# Recognition of a HicB-like antitoxin by a minibinder

The surface covered by this binder spans several strands, a neighboring helix and a rim of loops rich in acidic residues. It belongs to a HicB-like antitoxin domain-containing protein from Alphaproteobacteria. All structures and binding effects described here are computed, not measured.

Target sequence: MRYTAFIHKDPDSDFGVSFPDVPGCIAAGETIEAALKNAAEALAFHIEGIEADGDPVPVPRSPDDILSDPSFGEDRQGAIVASVPLVRDLGSTTRINVSLDLGLLKAIDEEARERKQTRSAFIASAVRKEIAG

Starting 74-residue minibinder: SIELRLSLRDVQQASDGDAPVRAANLEAFLARLDALLEELRFPSRQRERIARKARREAARRGIDDPPFNISIVR

Predicted starting complex, target first:
């Protein structure tokens, strides 16, 4: 599944990426390649959040439909048009949903931040230690 | 790299739900968001577009629509 992206740059900015069909999803990078890499991450991150909230995932329109839609005329002006794949994280890790006490979640996030780890990295480390016992 | 997810519904929650208070809270949030995005070197067109979209979504309150969320990766 692929979403159309618009890439813009001002003289005094980095490259910015937006998605006509995913209007809350934005990314930026110092090069077009970095911006597109970050845009793919932003897209996956955004769609994951929509799914976790139980909300409908935006359906991508074809590039032809988007480029012919007058409501995007201003956004399209001077834009590089790209097609960004939605890549689910199905590789070496699996996403799960868990219910945690709010106080515990806050403690997890504070400890992960202190260790300069992601939430998931800290959880995985803590669980491995408990399992090894 | 910076990864942020922001919910417009959470931002607009006010103690009394009064419309002028909700509007002021939204504008304060959008000003802080614009300052952050400018610091992260986002183009001005993109910053203006996301603010316009957030305002449009806020104006639809009172309709049971999904919350508007903003995801940012730099």
């Amino acid at each position: 599944m692929r979403y159309t992206a618009f890439i813009h740059k001002d003289p005094d900015s980095d490259f910015g990426v937006s998605f006509p069909d995913v209007p809350g999803c934005i990314a930026a990078g110092e090069t077009i390649e970095a911006a597109l890499k970050n845009a793919a991450e932003a897209l996956a991150f955004h769609i994951e959040g929509i799914e976790a909230d139980g909300d409908p995932v935006p359906v991508p329109r074809s590039p032809d439909d988007i480029l012919s839609d007058p409501s995007f005329g201003e956004d399209r002006q001077g834009a590089i048009v790209a097609s960004v794949p939605l890549v689910r994280d199905l590789g070496s890790t699996t996403r799960i949903n868990v219910s945690l006490d709010l106080g515990l979640l806050k403690a997890i996030d504070e400890e992960a931040r202190e260790r300069k780890q992601t939430r998931s990295a800290f959880i995985a480390s803590a669980v491995r230690k408990e399992i090894a016992g | 790299s910076i990864e942020l997810r922001l919910s417009l519904r959470d931002v607009q929650q006010a103690s009394d739900g009064d419309a002028p208070v909700r509007a002021a809270n939204l504008e304060a949030f959008l000003a802080r968001l614009d300052a952050l995005l400018e610091e992260l070197r986002f183009p001005s067109r993109q910053r203006e577009r996301i603010a316009r979209k957030a305002r449009r979504e806020a104006a639809r309150r009172g309709i049971d629509d999904p919350p508007f969320n903003i995801s940012i990766v730099r």

Each trial is built on, and compared with, the best design so far.

## The binder's central loop and second strand

The first trial, P43D, replaces a binder loop proline that rests against target His8, Ser13 and Gly16. Predicted affinity is compromised. The aspartate hydrogen-bonds to target Ser13, but the binder shifts and its Arg41 loses a backbone hydrogen bond to target Asp14. The ring probably helps to seat the loop.

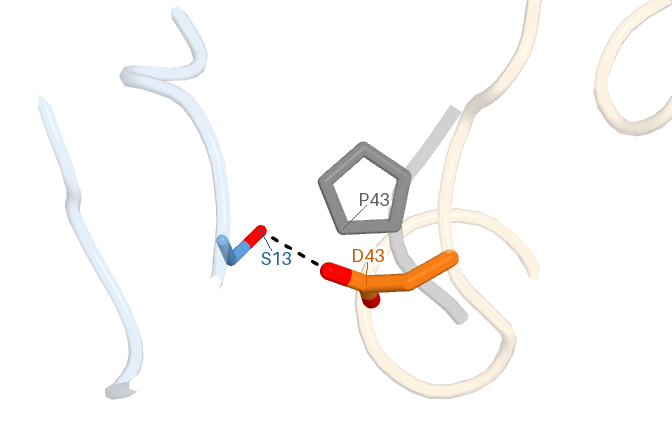
P43D beside target Ser13, with the old binder laid onto the new pose, the old side chain gray, the new one orange and the target residue blue. The close-ups each come from a single predicted structure, whose polar contacts are dashed; a bond that most other predictions lack is treated as absent in the text.

I70G removes a side chain in the binder's second strand that only grazes target Gly24. Taken on its own, it appears in the model to disfavor binding strongly. Glycine makes marginal contact with target Gly24 and His46. Since little direct contact is at stake, isoleucine may serve to brace the strand within the binder.

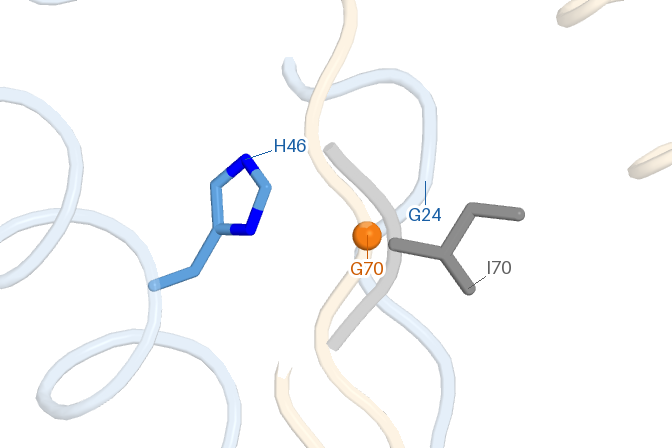
I70G with target Gly24 and His46.

I70V trims the same isoleucine by a single carbon. This mutation weakens predicted binding. Valine still brushes target Gly24, and the milder penalty relative to glycine suggests that hydrophobic bulk here supports the binder's own fold.

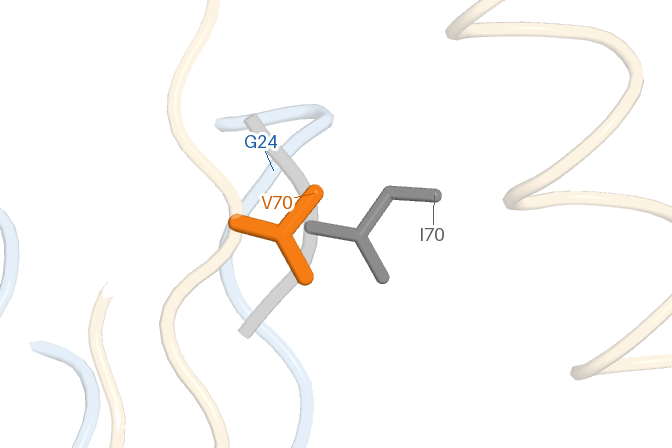
I70V with target Gly24.

## The binder's helices and adjoining loops

N25D alters an asparagine in the binder's second helix that has no lasting contact with the target. It would seem to leave computed affinity far lower. The aspartate also stays clear, while binder Arg45 and Gln46 lose hydrogen bonds to target His8 and Val17, respectively. No local contact explains this, although added negative charge may suit an acidic target poorly.

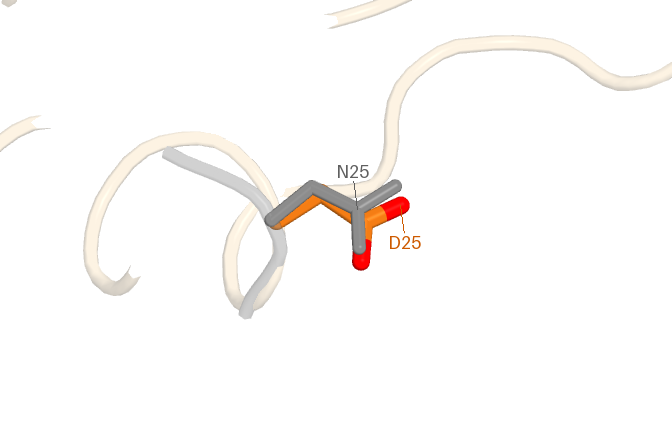
N25D, with no target residue close enough to be drawn.

K53D reverses a charge in the binder's third helix, where lysine lies against target Pro23. Predicted affinity is improved, and the mutation is carried forward. Binder Asp53 keeps that contact and adds a hydrogen bond to the backbone of target Gly24. A carboxylate can accept a bond from a backbone amide, as lysine cannot, which plausibly accounts for the gain.

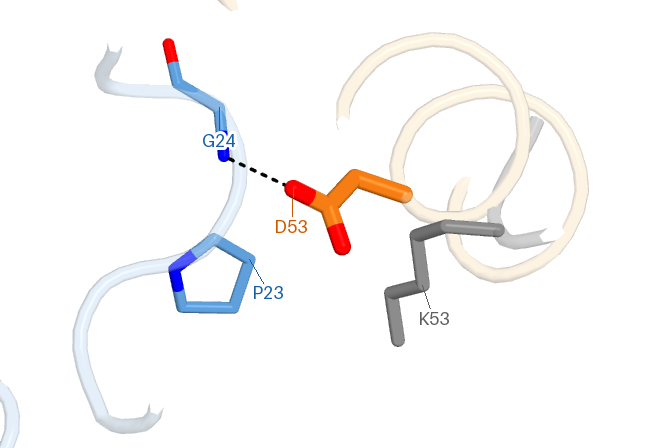
K53D with target Pro23 and Gly24.

P43V returns to the binder proline, now nestled among target His8, Lys9, Ser13, Phe15 and Gly16. Calculations indicate that it strongly disfavors complex formation. Of those partners valine keeps only Ser13, the binder moves, and its Arg41 again loses the backbone bond to target Asp14. Similar nonpolar bulk apparently cannot replace the ring's shape and backbone restraint.

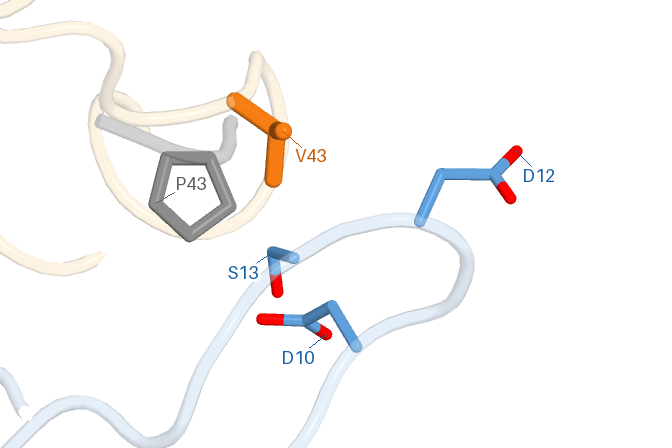
P43V with target Asp10, Asp12 and Ser13, the old binder laid onto the new pose.

Q46L exchanges a glutamine in the binder's third helix that hydrogen-bonds to target His8 and Ser18 and lies over Gly16, Val17 and Ile26. Modelled affinity is compromised. Leucine covers much the same patch but forms neither bond. The likely cost is that a bulky nonpolar group screens polar atoms from water without offering them a partner.

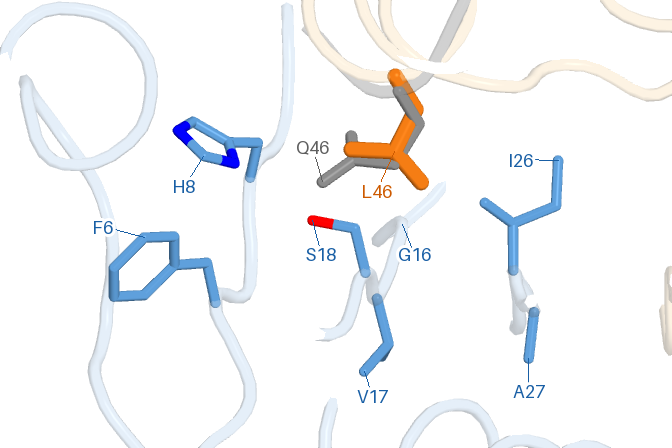
Q46L with target residues including His8, Gly16, Val17, Ser18 and Ile26.

R41G/R45K changes two binder arginines. Arg41, in the loop, touches target Ser13 and holds Asp14 through a salt bridge and a backbone bond; Arg45, in the third helix, meets target His8, Glu74 and Asp75. Taken together, the mutations are predicted to disfavor binding. Glycine retains only the backbone bond, while lysine keeps the His8 contact and a bond to the Glu74 backbone but packs less widely. Either loss could be responsible.

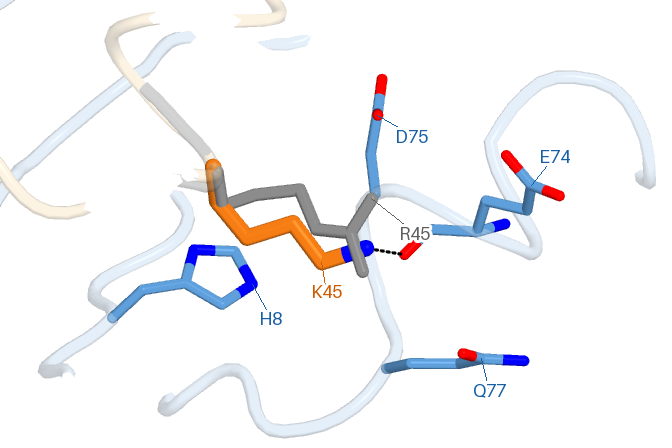
R45K with target His8, Glu74, Asp75 and Gln77.

I63P replaces a binder loop isoleucine that makes no persistent target contact. It strengthens predicted binding and joins K53D in the best design so far. Proline makes no such contact either, so the interface offers no explanation, though a stiffer loop is one possibility.

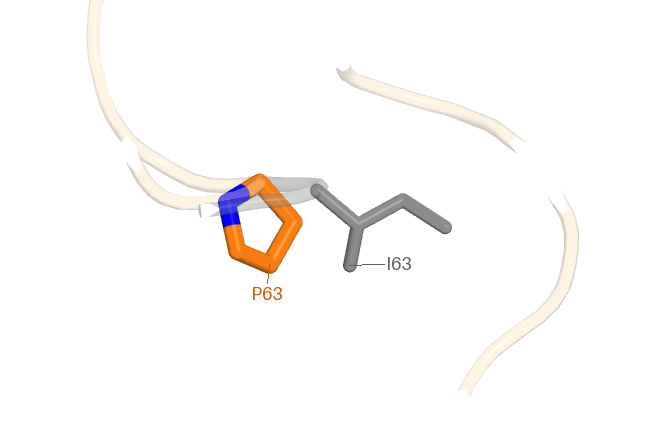
I63P, with no target residue near enough to be shown.

## The target's helix face and neighboring strands

R5L replaces an arginine in the binder's first strand that leans on Phe45 of the target helix. It would seem to leave predicted affinity about where it was. Leucine meets the same ring, suggesting that this contact needs hydrocarbon more than charge. The mutation is not kept.

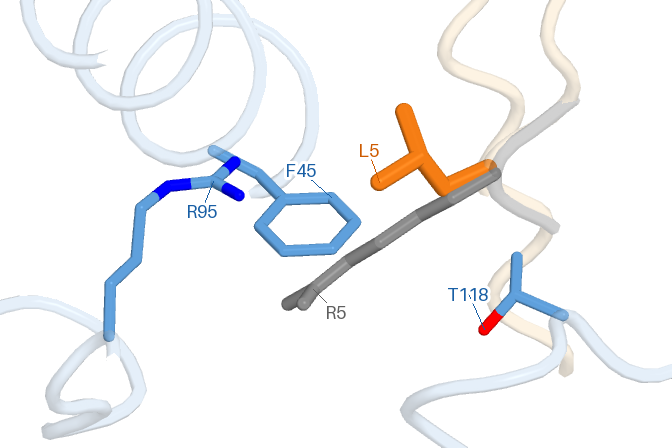
R5L with target Phe45, Arg95 and Thr118, the old binder laid onto the new pose.

Q46A truncates the binder glutamine, here hydrogen-bonded to target His8, Ser18 and the Gly16 backbone. Computed affinity is essentially unchanged, and glutamine stays. Alanine merely skims target Ile26. The glutamine's bonds may only repay the cost of shedding water, while alanine, unlike leucine, could leave the polar patch solvated.

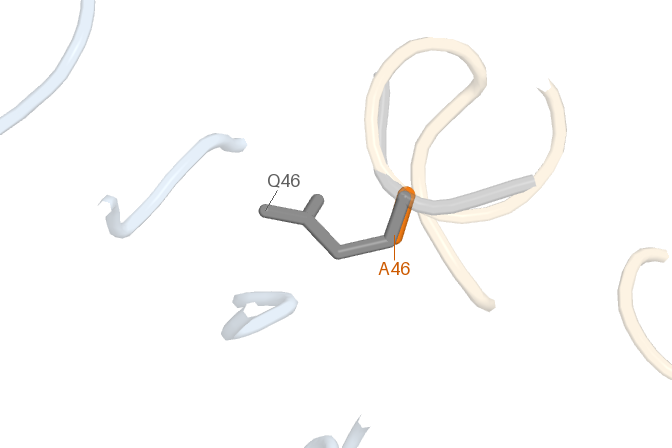
Q46A, the old binder laid onto the new pose, with no target residue close enough to be drawn.

V73R alters a valine in the binder's second strand that pairs with the backbone of target Ile26 and Ala28 and touches Asn38, Glu41 and Ala42. Calculations indicate that it is roughly neutral toward complex formation, so valine remains. Arginine preserves the pairing and forms a salt bridge with target Glu41, a gain perhaps offset by the lost Ala42 contact.

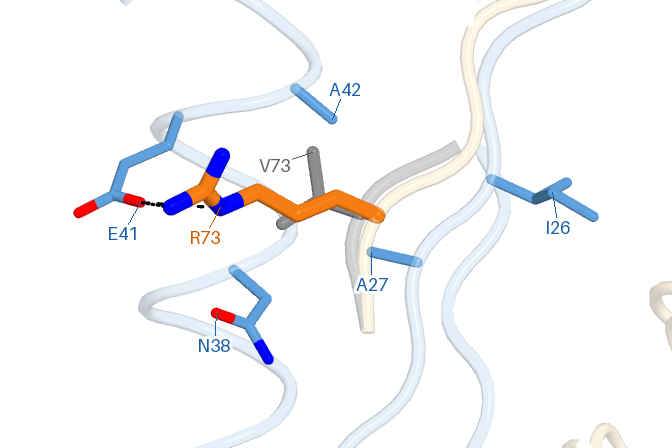
V73R with target Ile26, Ala27, Asn38, Glu41 and Ala42.

## The binder's helices and first strand

N25K/I50A combines a change at binder Asn25, away from the interface, with truncation of Ile50, which reaches from the third helix to target Gly24 and Ile26. Predicted affinity is improved, and both mutations are carried forward. Lysine finds no steady partner and alanine scarcely reaches Ile26, but binder Ser1 and Gln46 gain hydrogen bonds to target Glu41 and the Phe6 backbone, respectively. Added positive charge or a resettled helix might help, and neither mutation can be credited alone.

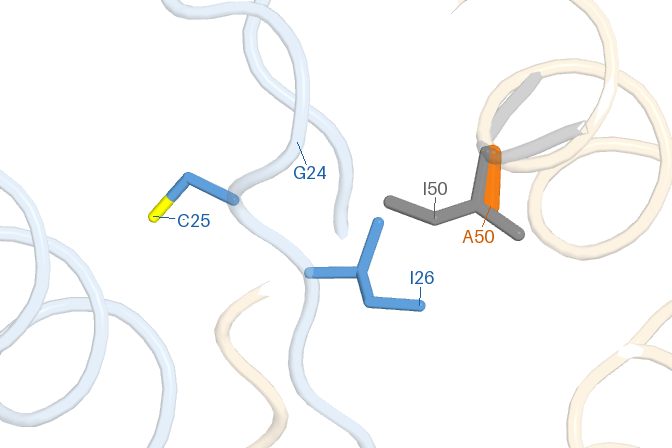
I50A with target Gly24, Cys25 and Ile26.

R49M replaces an arginine in the binder's third helix that rests on target Pro20 and hydrogen-bonds to the backbone of Phe19 and Pro20. Taken on its own, it appears in the model to disfavor binding greatly. Methionine holds no stable contact, the pose changes, and binder Arg45 and Gln46 lose bonds to the target backbone. The guanidinium group probably anchors the helix.

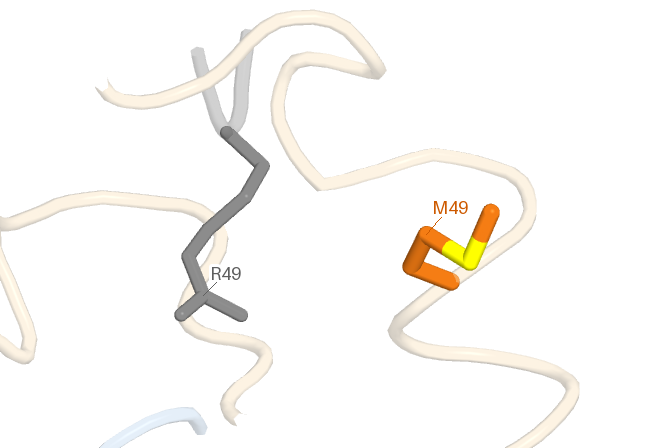
R49M, the old binder laid onto the new pose, with no target residue near enough to be shown.

L4Y enlarges a leucine in the binder's first strand that lightly touches target Phe45. It leaves predicted binding much as it is and is not retained. Tyrosine makes the same glancing contact, so its ring presumably adds little to the interface.

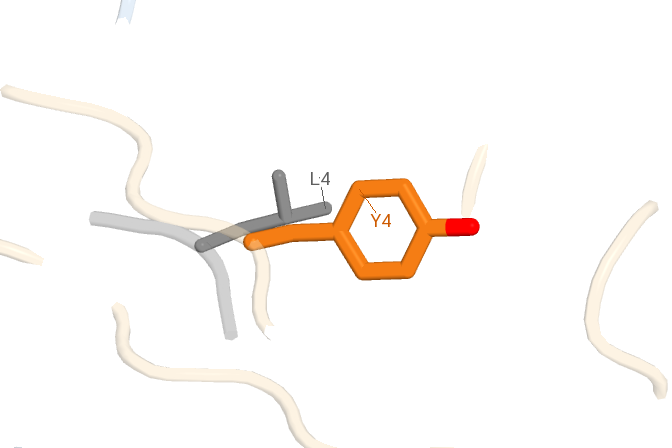
L4Y, with no target residue close enough to be drawn.

## The central loop against the target's strands

F42K substitutes the binder loop phenylalanine that lies across target Ile26, Ala27 and Ala28. It would seem to leave predicted affinity much lower. The variant cannot be placed reliably on the target, so its contacts are unknown. A flexible, charged side chain is probably a poor cover for this nonpolar patch.

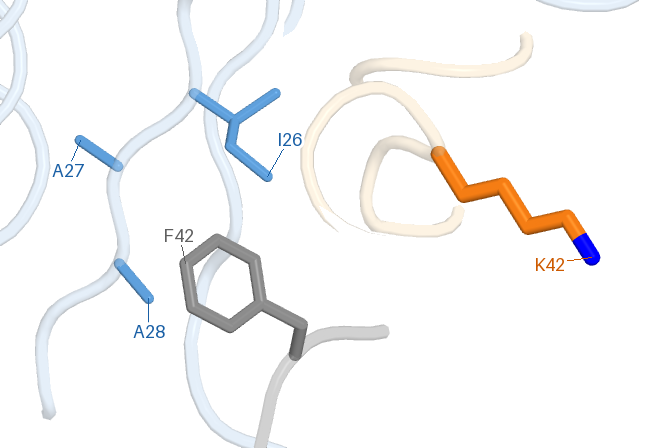
F42K laid onto the earlier design's pose, with target Ile26, Ala27 and Ala28.

P43A removes the binder's proline ring, now cradled by target His8, Lys9, Asp10, Ser13, Phe15 and Gly16. Computed affinity is sharply reduced, and no dependable bound arrangement emerges. Since a small side chain fares badly too, loss of the ring is a likelier cause than crowding.

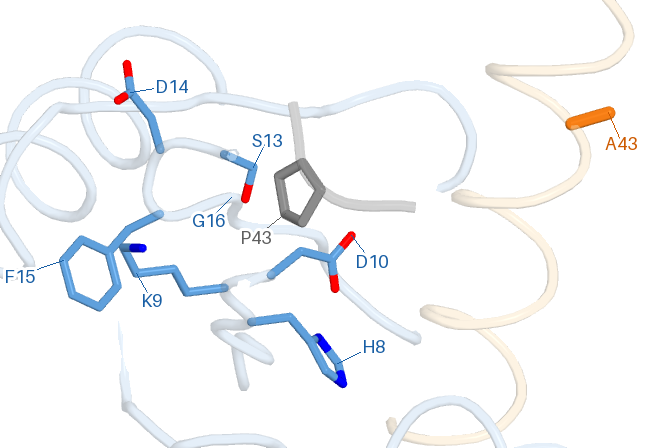
P43A laid onto the earlier design's pose, with target His8 to Asp10 and Ser13 to Gly16.

P43S puts a small polar residue in place of the same cradled proline. Calculations indicate that it disfavors complex formation. Serine packs against only target Asp10, again suggesting that the ring's fit matters. The contacts do not explain why serine and aspartate cost less than alanine and valine.

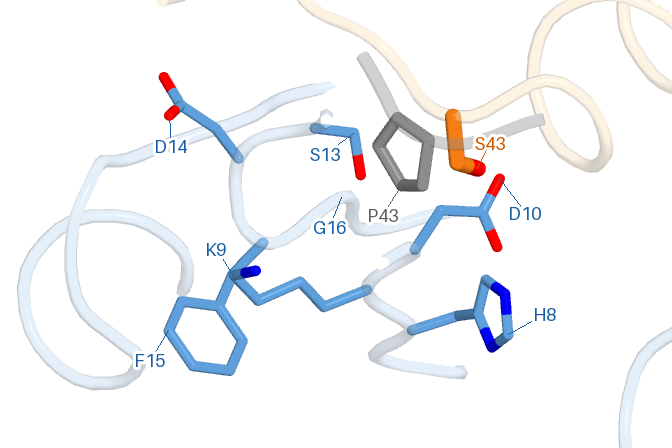
P43S with target His8 to Asp10 and Ser13 to Gly16.

## The interface as a whole

The best design overall carries N25K/I50A/K53D/I63P and is predicted to bind far better than the start, with a confidently modelled interface.

Final sequence: SIELRLSLRDVQQASDGDAPVRAAKLEAFLARLDALLEELRFPSRQRERAARDARREAARRGPDDPPFNISIVR

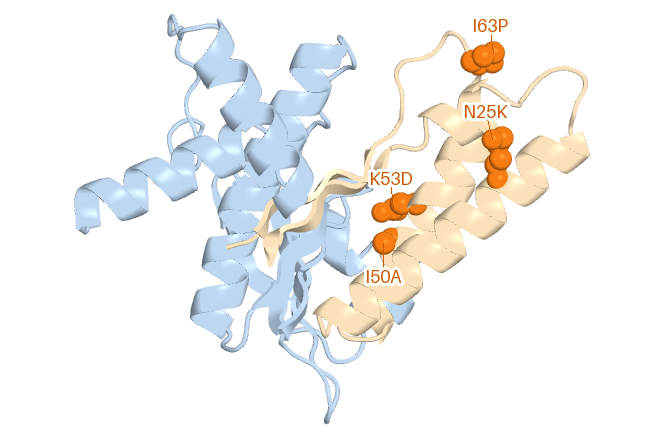
The final complex, with the target pale blue, the binder pale orange and the side chains that differ from the start as orange spheres.

The predictions favor a binder loop with aromatic Phe42 over target Ile26 to Ala28 and rigid Pro43 against the segment from His8 to Gly16. In the binder's third helix, they favor side chains that complement the target backbone: Arg49 as a hydrogen-bond donor and Asp53 as an acceptor. Binder Ser71 and Val73 pair with the target backbone from Gly24 to Ala28, probably supported by bulky Ile70. Also preferred in the binder are Pro63, Lys25 with Ala50, and Arg41 with Arg45, the pairs having been changed only together.

Binder positions 4, 5 and 73 tolerate the mutations tried, and position 46 accepts glutamine or alanine. The predictions argue against leucine at 46, aspartate at 25, a smaller residue at 70, lysine at 42, methionine at 49 and every tested replacement for Pro43.